Substitutions in a minibinder against a bacterial MJ1316 domain

A glycine stands out in this binding site, a residue with no side chain set between a pair of glutamates and a phenylalanine. It belongs to the target, a bacterial MJ1316 RNA cyclic group end recognition domain-containing protein.

The target sequence, which may be one domain of that protein: MTPIHELLSRIRWDPGFGRGKIVIGYYDRVADRIIRVPLNQVSFEPGDRFSCLIADEEGFAHRVPLHRIREVSRNGRLIWQRPAGPGPQSRP

The starting binder, a helical design of 65 residues: SAIEEIIRISENFLNGGDISFAEFARRQRELLREIKASGDPEAERRASELMFAAVRVHEAREAAQ

Predicted structure:
């Protein structure tokens, strides 16, 4: 399975692949569900392989660890997902 | 215009002016709604870039205290 930071790097640098509608799903502990945001609401710092900033529709931005990203889809099709574990780790 | 105002408050914040991060964030959310309603994708992009830059500067200032 491709590490999430490598996938995100490919999306950013491959013009054909990156031009689709990319949606990132991350787990939100407060809502206890996966929140889905378009890639244009996500910002990455050069050299940061561990977190990103995510803005919601109201413009509120917060830092999200990359390990909380659970799925990535392109044009409505799932292209990456974090493997589900059978134990207590199935919820991040 | 809304994009001109976002640029003004963003430069004030980024340059260490008197606007607080809380006030910047409140104003940015309001102005971004207006920009999205106007259908100007370049203004949306510019506003988002300024918002992320402000968040990074805010984090750095917090870490330095």
């Amino acid at each position: 399975m491709t590490p999430i930071h490598e996938l995100l790097s490919r999306i950013r640098w491959d013009p054909g692949f990156g031009r689709g509608k990319i949606v990132i799903g991350y787990y939100d502990r407060v809502a206890d569900r996966i929140i889905r945001v378009p890639l244009n609401q996500v910002s990455f710092e050069p050299g940061d392989r561990f977190s990103c900033l995510i803005a919601d529709e109201e413009g509120f931005a917060h830092r999200v660890p990359l390990h909380r990203i659970r799925e990535v889809s392109r044009n409505g099709r799932l292209i990456w997902q974090r493997p589900a574990g059978p134990g207590p780790q199935s919820r991040p | 215009s809304a994009i001109e105002e976002i640029i003004r408050i963003s430069e004030n914040f980024l340059n260490g002016g008197d606007i607080s991060f809380a006030e910047f964030a409140r104003r940015q959310r309001e102005l971004l709604r207006e920009i999205k309603a106007s259908g100007d994708p370049e203004a949306e992009r510019r506003a988002s870039e300024l918002m992320f830059a402000a968040v990074r500067v805010h984090e750095a200032r917090e870490a330095a205290q």

Every structure here, and every gain, loss or lack of change, is a computed estimate rather than a measurement. At the start, the binder's helix 3 lies across target L53, A55 and A61 and the loop from V42 to E45, while helix 2 meets target E58 and G59. Each round alters the best binder so far, called the parent sequence, and is judged against it.

What does S48R do on helix 3, where the binder's serine has no lasting contact with the target? It is predicted to be helpful and enters the parent sequence. The arginine hydrogen-bonds to the backbone of target N40 and rests against Q41 and A55, so its length probably bridges a gap that serine cannot.

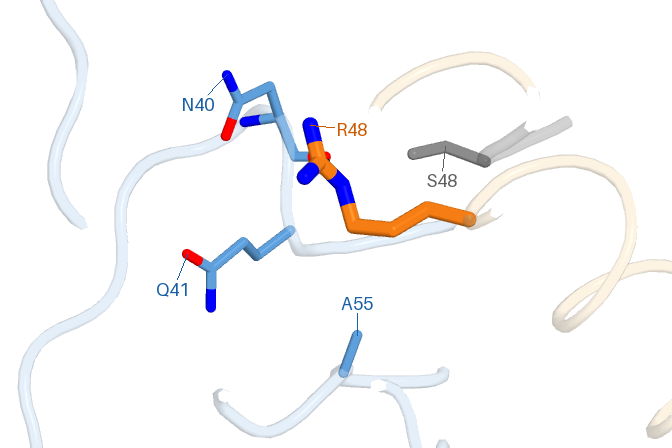
S48R beside target N40, Q41 and A55, with the old side chain in gray, the new one in orange and target residues in blue. Each close-up shows one of several predicted models, with close polar atoms joined by dashes; the text follows the consensus of the predictions, so the two can differ.

What if R48G then replaces the arginine that reaches target N40, Q41 and A55? The variant is less likely to bind, by the model, and R48 stays. Glycine makes no stable contact, and binder F52 loses touch with target Q41, although binder E59 now lies against target R63. Lost reach is a likely cause, and glycine may also loosen the helix.

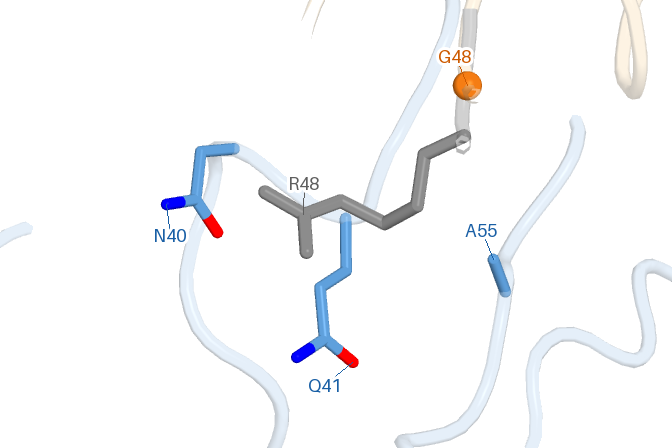
R48G with target N40, Q41 and A55.

How does the binder respond to F52S, at a helix 3 phenylalanine that touches target Q41 to S43, L53 to A55, and A61? This substitution is predicted to be very harmful and is dropped. The binder can no longer be placed reliably on the target. Presumably a small polar side chain leaves bare the largely nonpolar patch that the ring covers.

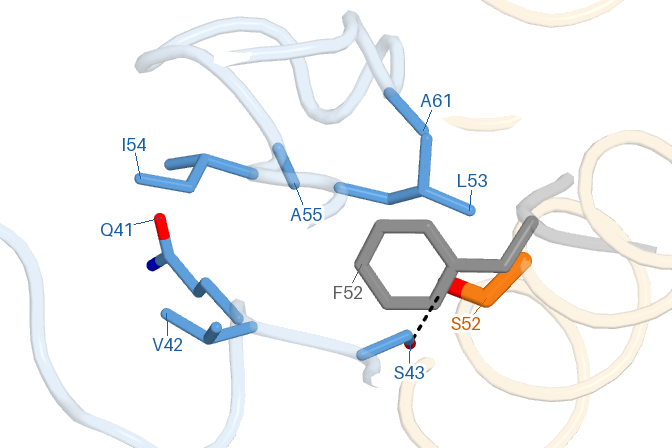
F52S among target V42, S43, L53, A55 and A61.

What comes of combining E44K, F52M and E59L on helix 3? In the parent sequence, E44 has no regular partner, F52 covers the patch around target L53, and E59 forms a salt bridge with target R63. By the model, the combination is far less likely to bind, and none of it is kept. No dependable arrangement of the complex emerges. Losing the ring and losing the salt bridge could both matter, but this round cannot apportion the effect.

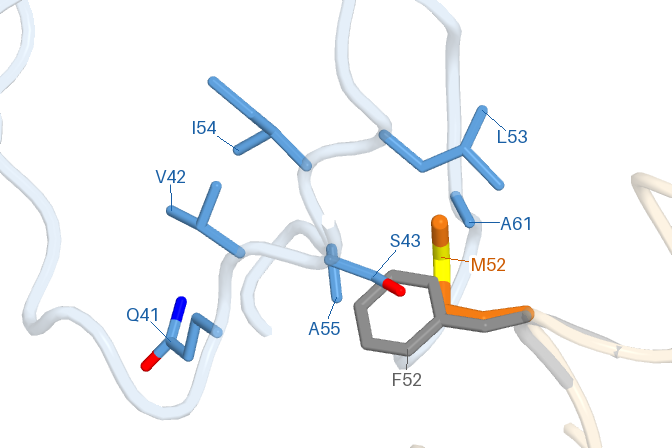
F52M, with the variant laid onto the parent's pose, near target V42, L53, A55 and A61.

And R56Y, where the binder's helix 3 arginine hydrogen-bonds to target S43, leans on L53 and forms a salt bridge with E45? It is predicted to be harmful, so R56 remains. The variant's position on the target is uncertain, which leaves the tyrosine's contacts unknown. A neutral ring cannot pair with the charge of target E45, and that pairing may outweigh the arginine's closeness to the like charge of target R63.

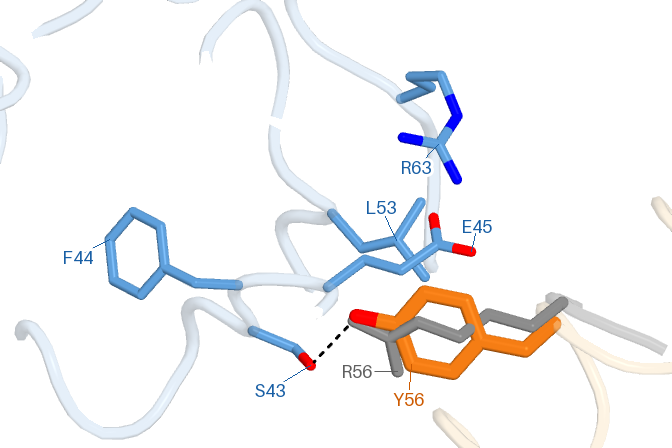
R56Y with target S43, E45, L53 and R63.

What happens on helix 2 with L32F, whose leucine only grazes target E58 and G59? The design becomes far more likely to bind, by the model, and F32 is carried forward. The ring settles against both residues. Elsewhere, binder Q28 gains a hydrogen bond to the backbone of target G59, binder R29 a salt bridge with target E58, and binder V55 a contact with target A61. Glycine leaves its backbone open to a flat ring, and filling that space probably seats the whole binder better.

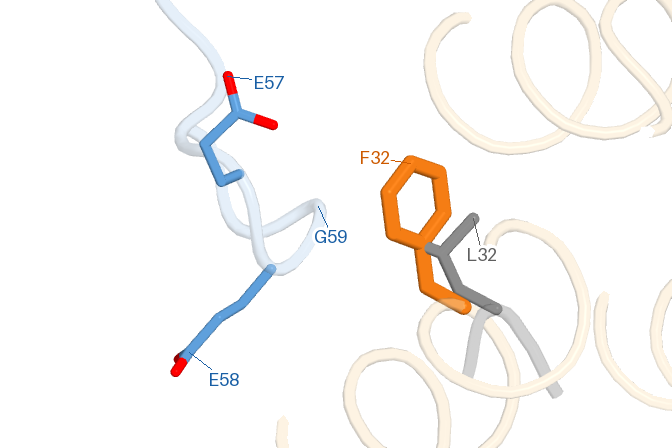
L32F beside target E57, E58 and G59.

How does A25P fare, at a helix 2 alanine lying against target F60? It is predicted to be harmful, and the alanine is retained. Proline still touches target F60, so the contacts do not explain the result. The cost may lie within the binder, since proline lacks the backbone amide hydrogen that helices use for hydrogen bonding.

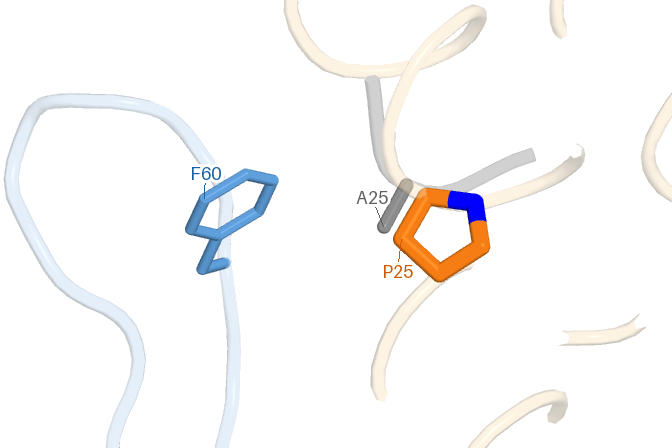
A25P next to target F60.

What follows from M51L, where the helix 3 methionine spans target F60 and A61? By the model, this variant is less likely to bind, and M51 stays. Leucine keeps only target A61. Binder R29 also loses its hold on target E58, and binder K36 its hydrogen bond to the backbone of target E57. The shorter, branched side chain seems to fit differently enough to disturb helix 2.

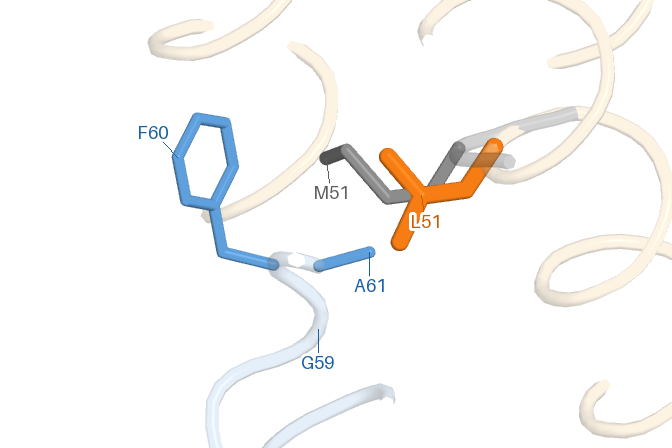
M51L with target G59, F60 and A61.

What about A2P, I19M and Q28H together? Binder A2 in helix 1 and I19 in a loop have no steady contact with the target, while Q28 in helix 2 hydrogen-bonds to the backbone of target G59. The set is predicted to be helpful, and all three join the parent sequence. H28 lies against target G59 in place of the hydrogen bond, while P2 and M19 stay out of the interface. A ring against the glycine is a plausible benefit, but this round isolates none of the three.

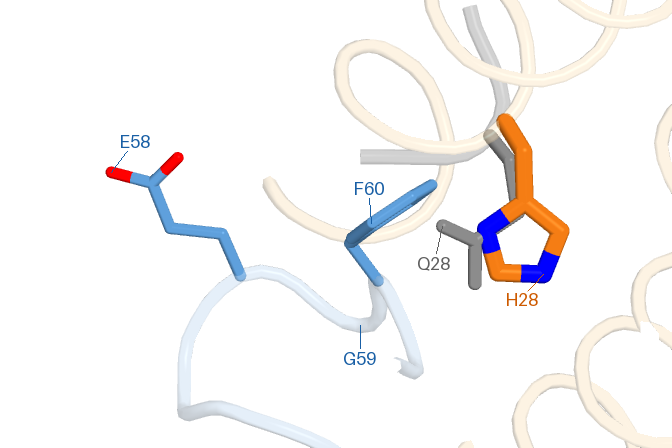
Q28H beside target E58, G59 and F60.

What does F52N do, putting an amide where the binder's ring meets target V42, S43, L53 to A55, and A61? The design is much less likely to bind, by the model, and F52 is kept. No trustworthy binding pose results. Asparagine is probably too small and too polar to cover these mostly nonpolar residues.

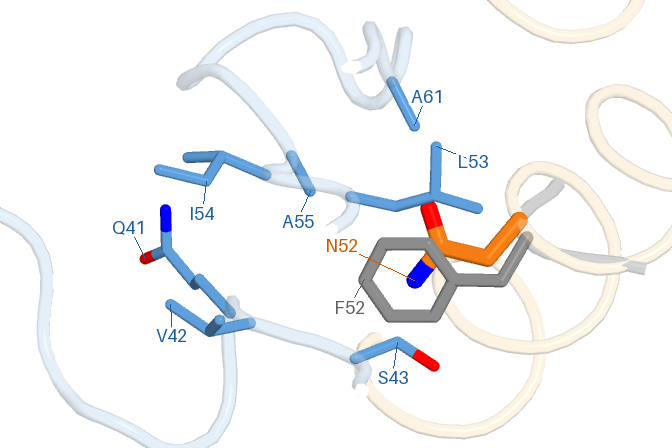
F52N, overlaid on the parent's pose, with target V42, S43, L53, A55 and A61.

How does M51F compare with the methionine that rests on target F60 and A61? The substitution is predicted to be harmful and is set aside. The new ring touches both residues, but binder F21 loses its contact with target F60. A rigid ring may crowd a spot to which flexible, unbranched methionine can adapt.

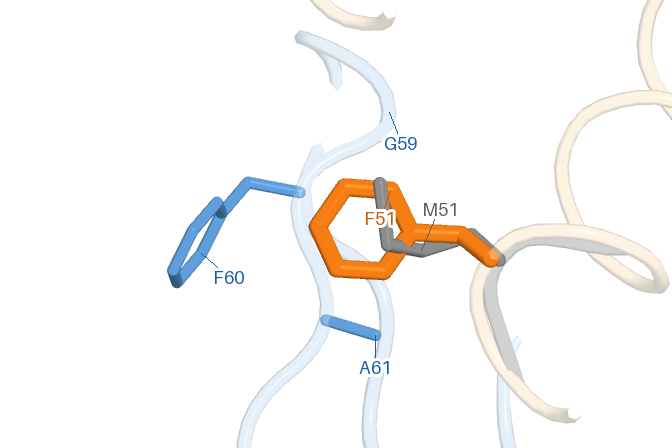
M51F with target G59, F60 and A61.

What if M19I restores the original loop residue, at a binder position with no lasting target contact? It is predicted to be harmless, with no clear gain either, so the parent sequence keeps M19. Isoleucine also stays clear of the target. This suggests that the earlier triple substitution owes its benefit to Q28H, A2P or both.

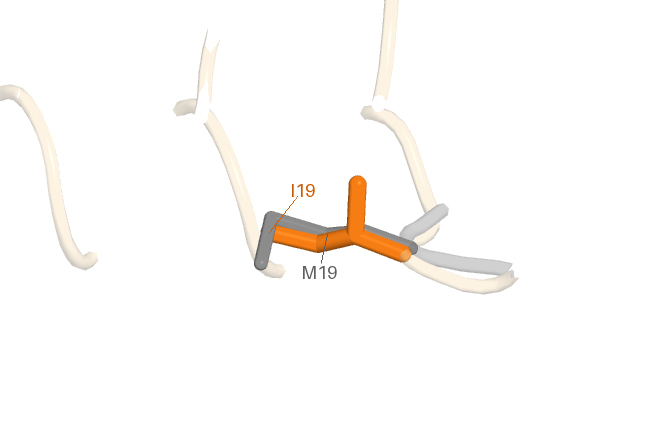
M19I, with no target residue close enough to be drawn.

How does F52S play out in the present parent sequence, where F32 and H28 are in place and F52 still covers the patch around target L53? It is again predicted to be very harmful and is not adopted. As before, the binder has no well-defined place on the target. The added contacts on helix 2 apparently cannot make up for the missing ring.

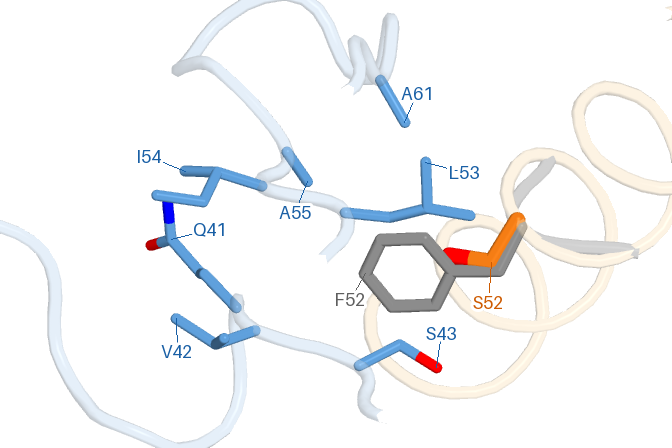
F52S, superimposed on the parent's pose, among target V42, S43, L53, A55 and A61.

What is the joint effect of K36N, F52Y and R56P? Binder K36 in helix 2 holds target E57 by a salt bridge and a backbone hydrogen bond, F52 covers the nonpolar patch, and R56 engages target S43, E45 and L53. This variant is less likely to bind, by the model, and the parent sequence stands. N36 has no stable contact, and P56 only brushes target E45, L53 and R63. Y52 hydrogen-bonds to the backbone of target Q41 and touches S43, L53, A55 and A61. Lost charge pairs and a proline within helix 3 are plausible costs, though this round alone cannot separate the substitutions.

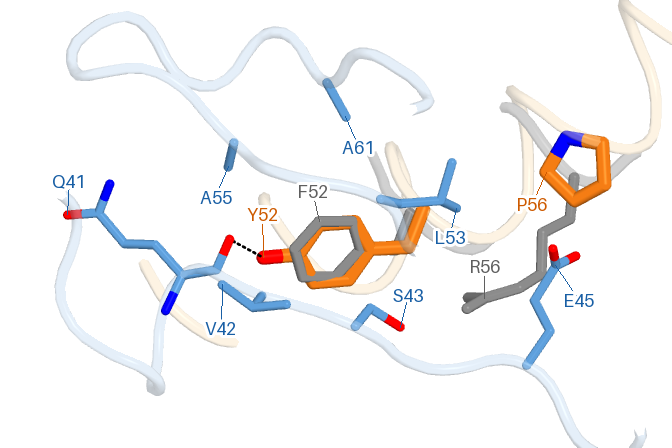
F52Y and R56P with target Q41, S43, E45, L53 and A61.

Where does M51G lead, at the binder methionine that contacts target F60 and A61? It is predicted to be very harmful, and M51 is retained. Glycine scarcely reaches target F60, and binder H28 comes away from target G59. An empty space and a more flexible helix may explain why it fares worse than leucine or phenylalanine, which preserve some packing.

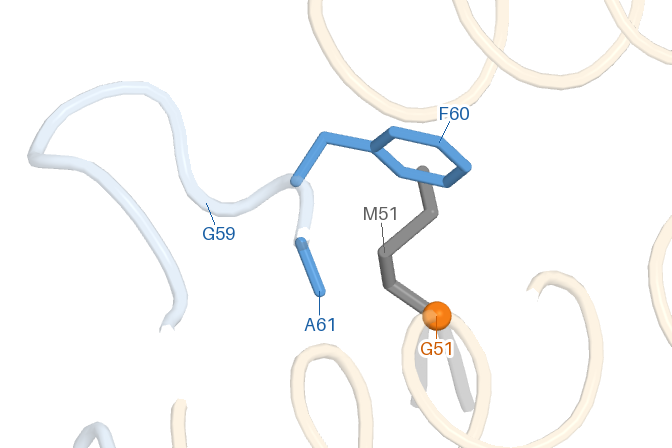
M51G beside target G59, F60 and A61.

What does F52W bring to the spot where phenylalanine touches target V42, S43, L53 to A55, and A61? By the model, the design is less likely to bind, so F52 stays. Tryptophan adds target Q41 but gives up I54 and A61, and binder V55 also loses target A61. The larger ring appears to sit toward the target's loop at the expense of its strands.

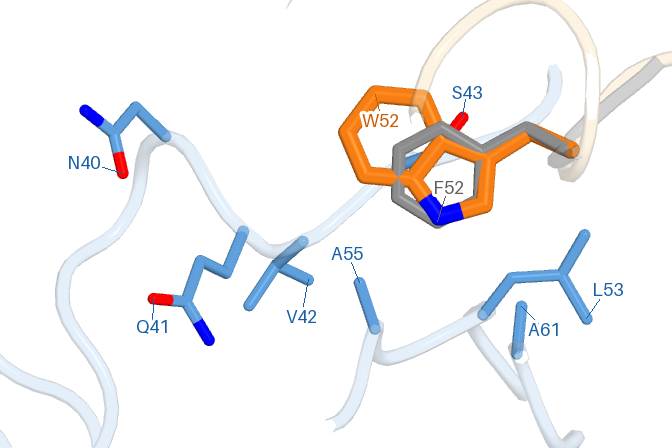
F52W among target Q41, V42, S43, L53, A55 and A61.

And H28S, at the helix 2 histidine that lies against target G59? This is predicted to be harmful, and H28 remains. Serine makes no lasting contact, and a new one between binder R29 and target F60 does not compensate. The position probably needs enough length to reach the glycine, as histidine and glutamine both do.

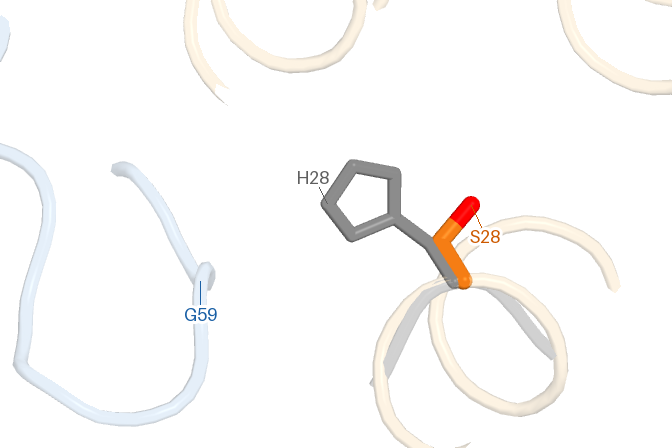
H28S next to target G59.

What does F52Y do alone, adding a hydroxyl to the ring that covers target V42, S43, L53 to A55, and A61? It is predicted to be harmless, about level with the parent sequence, which keeps F52. Tyrosine loses target V42 and I54 but hydrogen-bonds to the backbone of Q41, apparently an even trade. That points to K36N, R56P or both as the cost in the earlier combination.

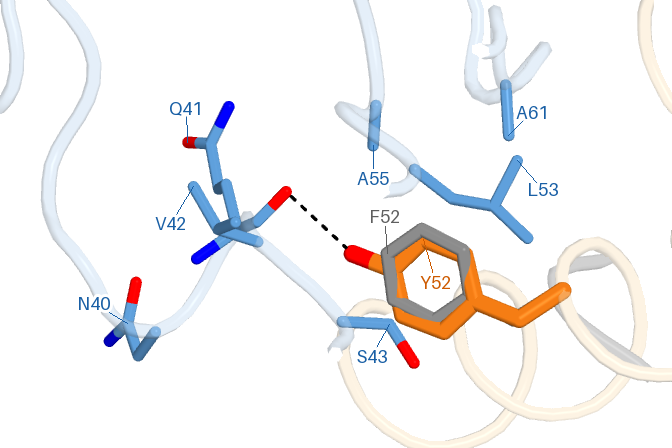
F52Y among target Q41, V42, S43, L53, A55 and A61.

The best design overall carries A2P, I19M, Q28H, L32F and S48R. It is far more likely to bind than the starting design, by the model, and its interface is predicted with confidence.

Its sequence: SPIEEIIRISENFLNGGDMSFAEFARRHRELFREIKASGDPEAERRARELMFAAVRVHEAREAAQ

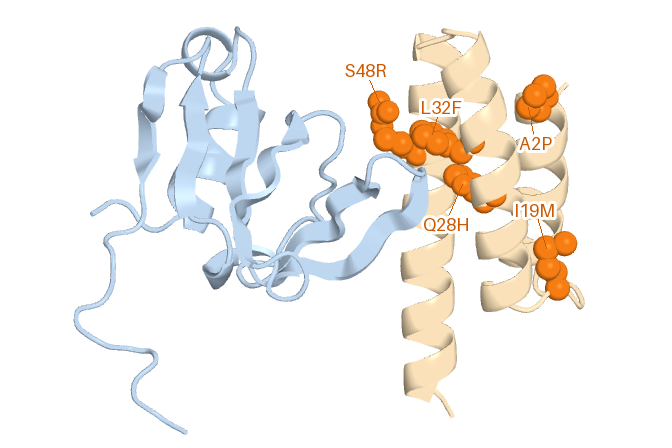
The whole final complex, with the target in pale blue, the binder in pale orange and the side chains that differ from the start as orange spheres.

What, then, does this target want from a binder? The predictions favor a nonpolar center on helix 3, with phenylalanine or tyrosine at 52 over target L53, A55 and A61, and flexible methionine at 51 against target F60 and A61. On helix 2 they favor phenylalanine at 32 against target E58 and G59, and a side chain such as histidine at 28 that also reaches the glycine. Binder F21, A25 and V55 complete the modelled packing.

Around that center, the predictions favor long, charged side chains: arginine at 48 to reach target Q41 and A55, and arginine at 56 to pair with target E45. Binder R29, K36 and E59 form modelled salt bridges with target E58, E57 and R63 respectively, though none is tested alone. The predictions argue against small polar residues or tryptophan at 52, leucine or phenylalanine at 51, glycine at 48 or 51, serine at 28, tyrosine at 56, and proline within the contacting helices, at 25 and possibly at 56.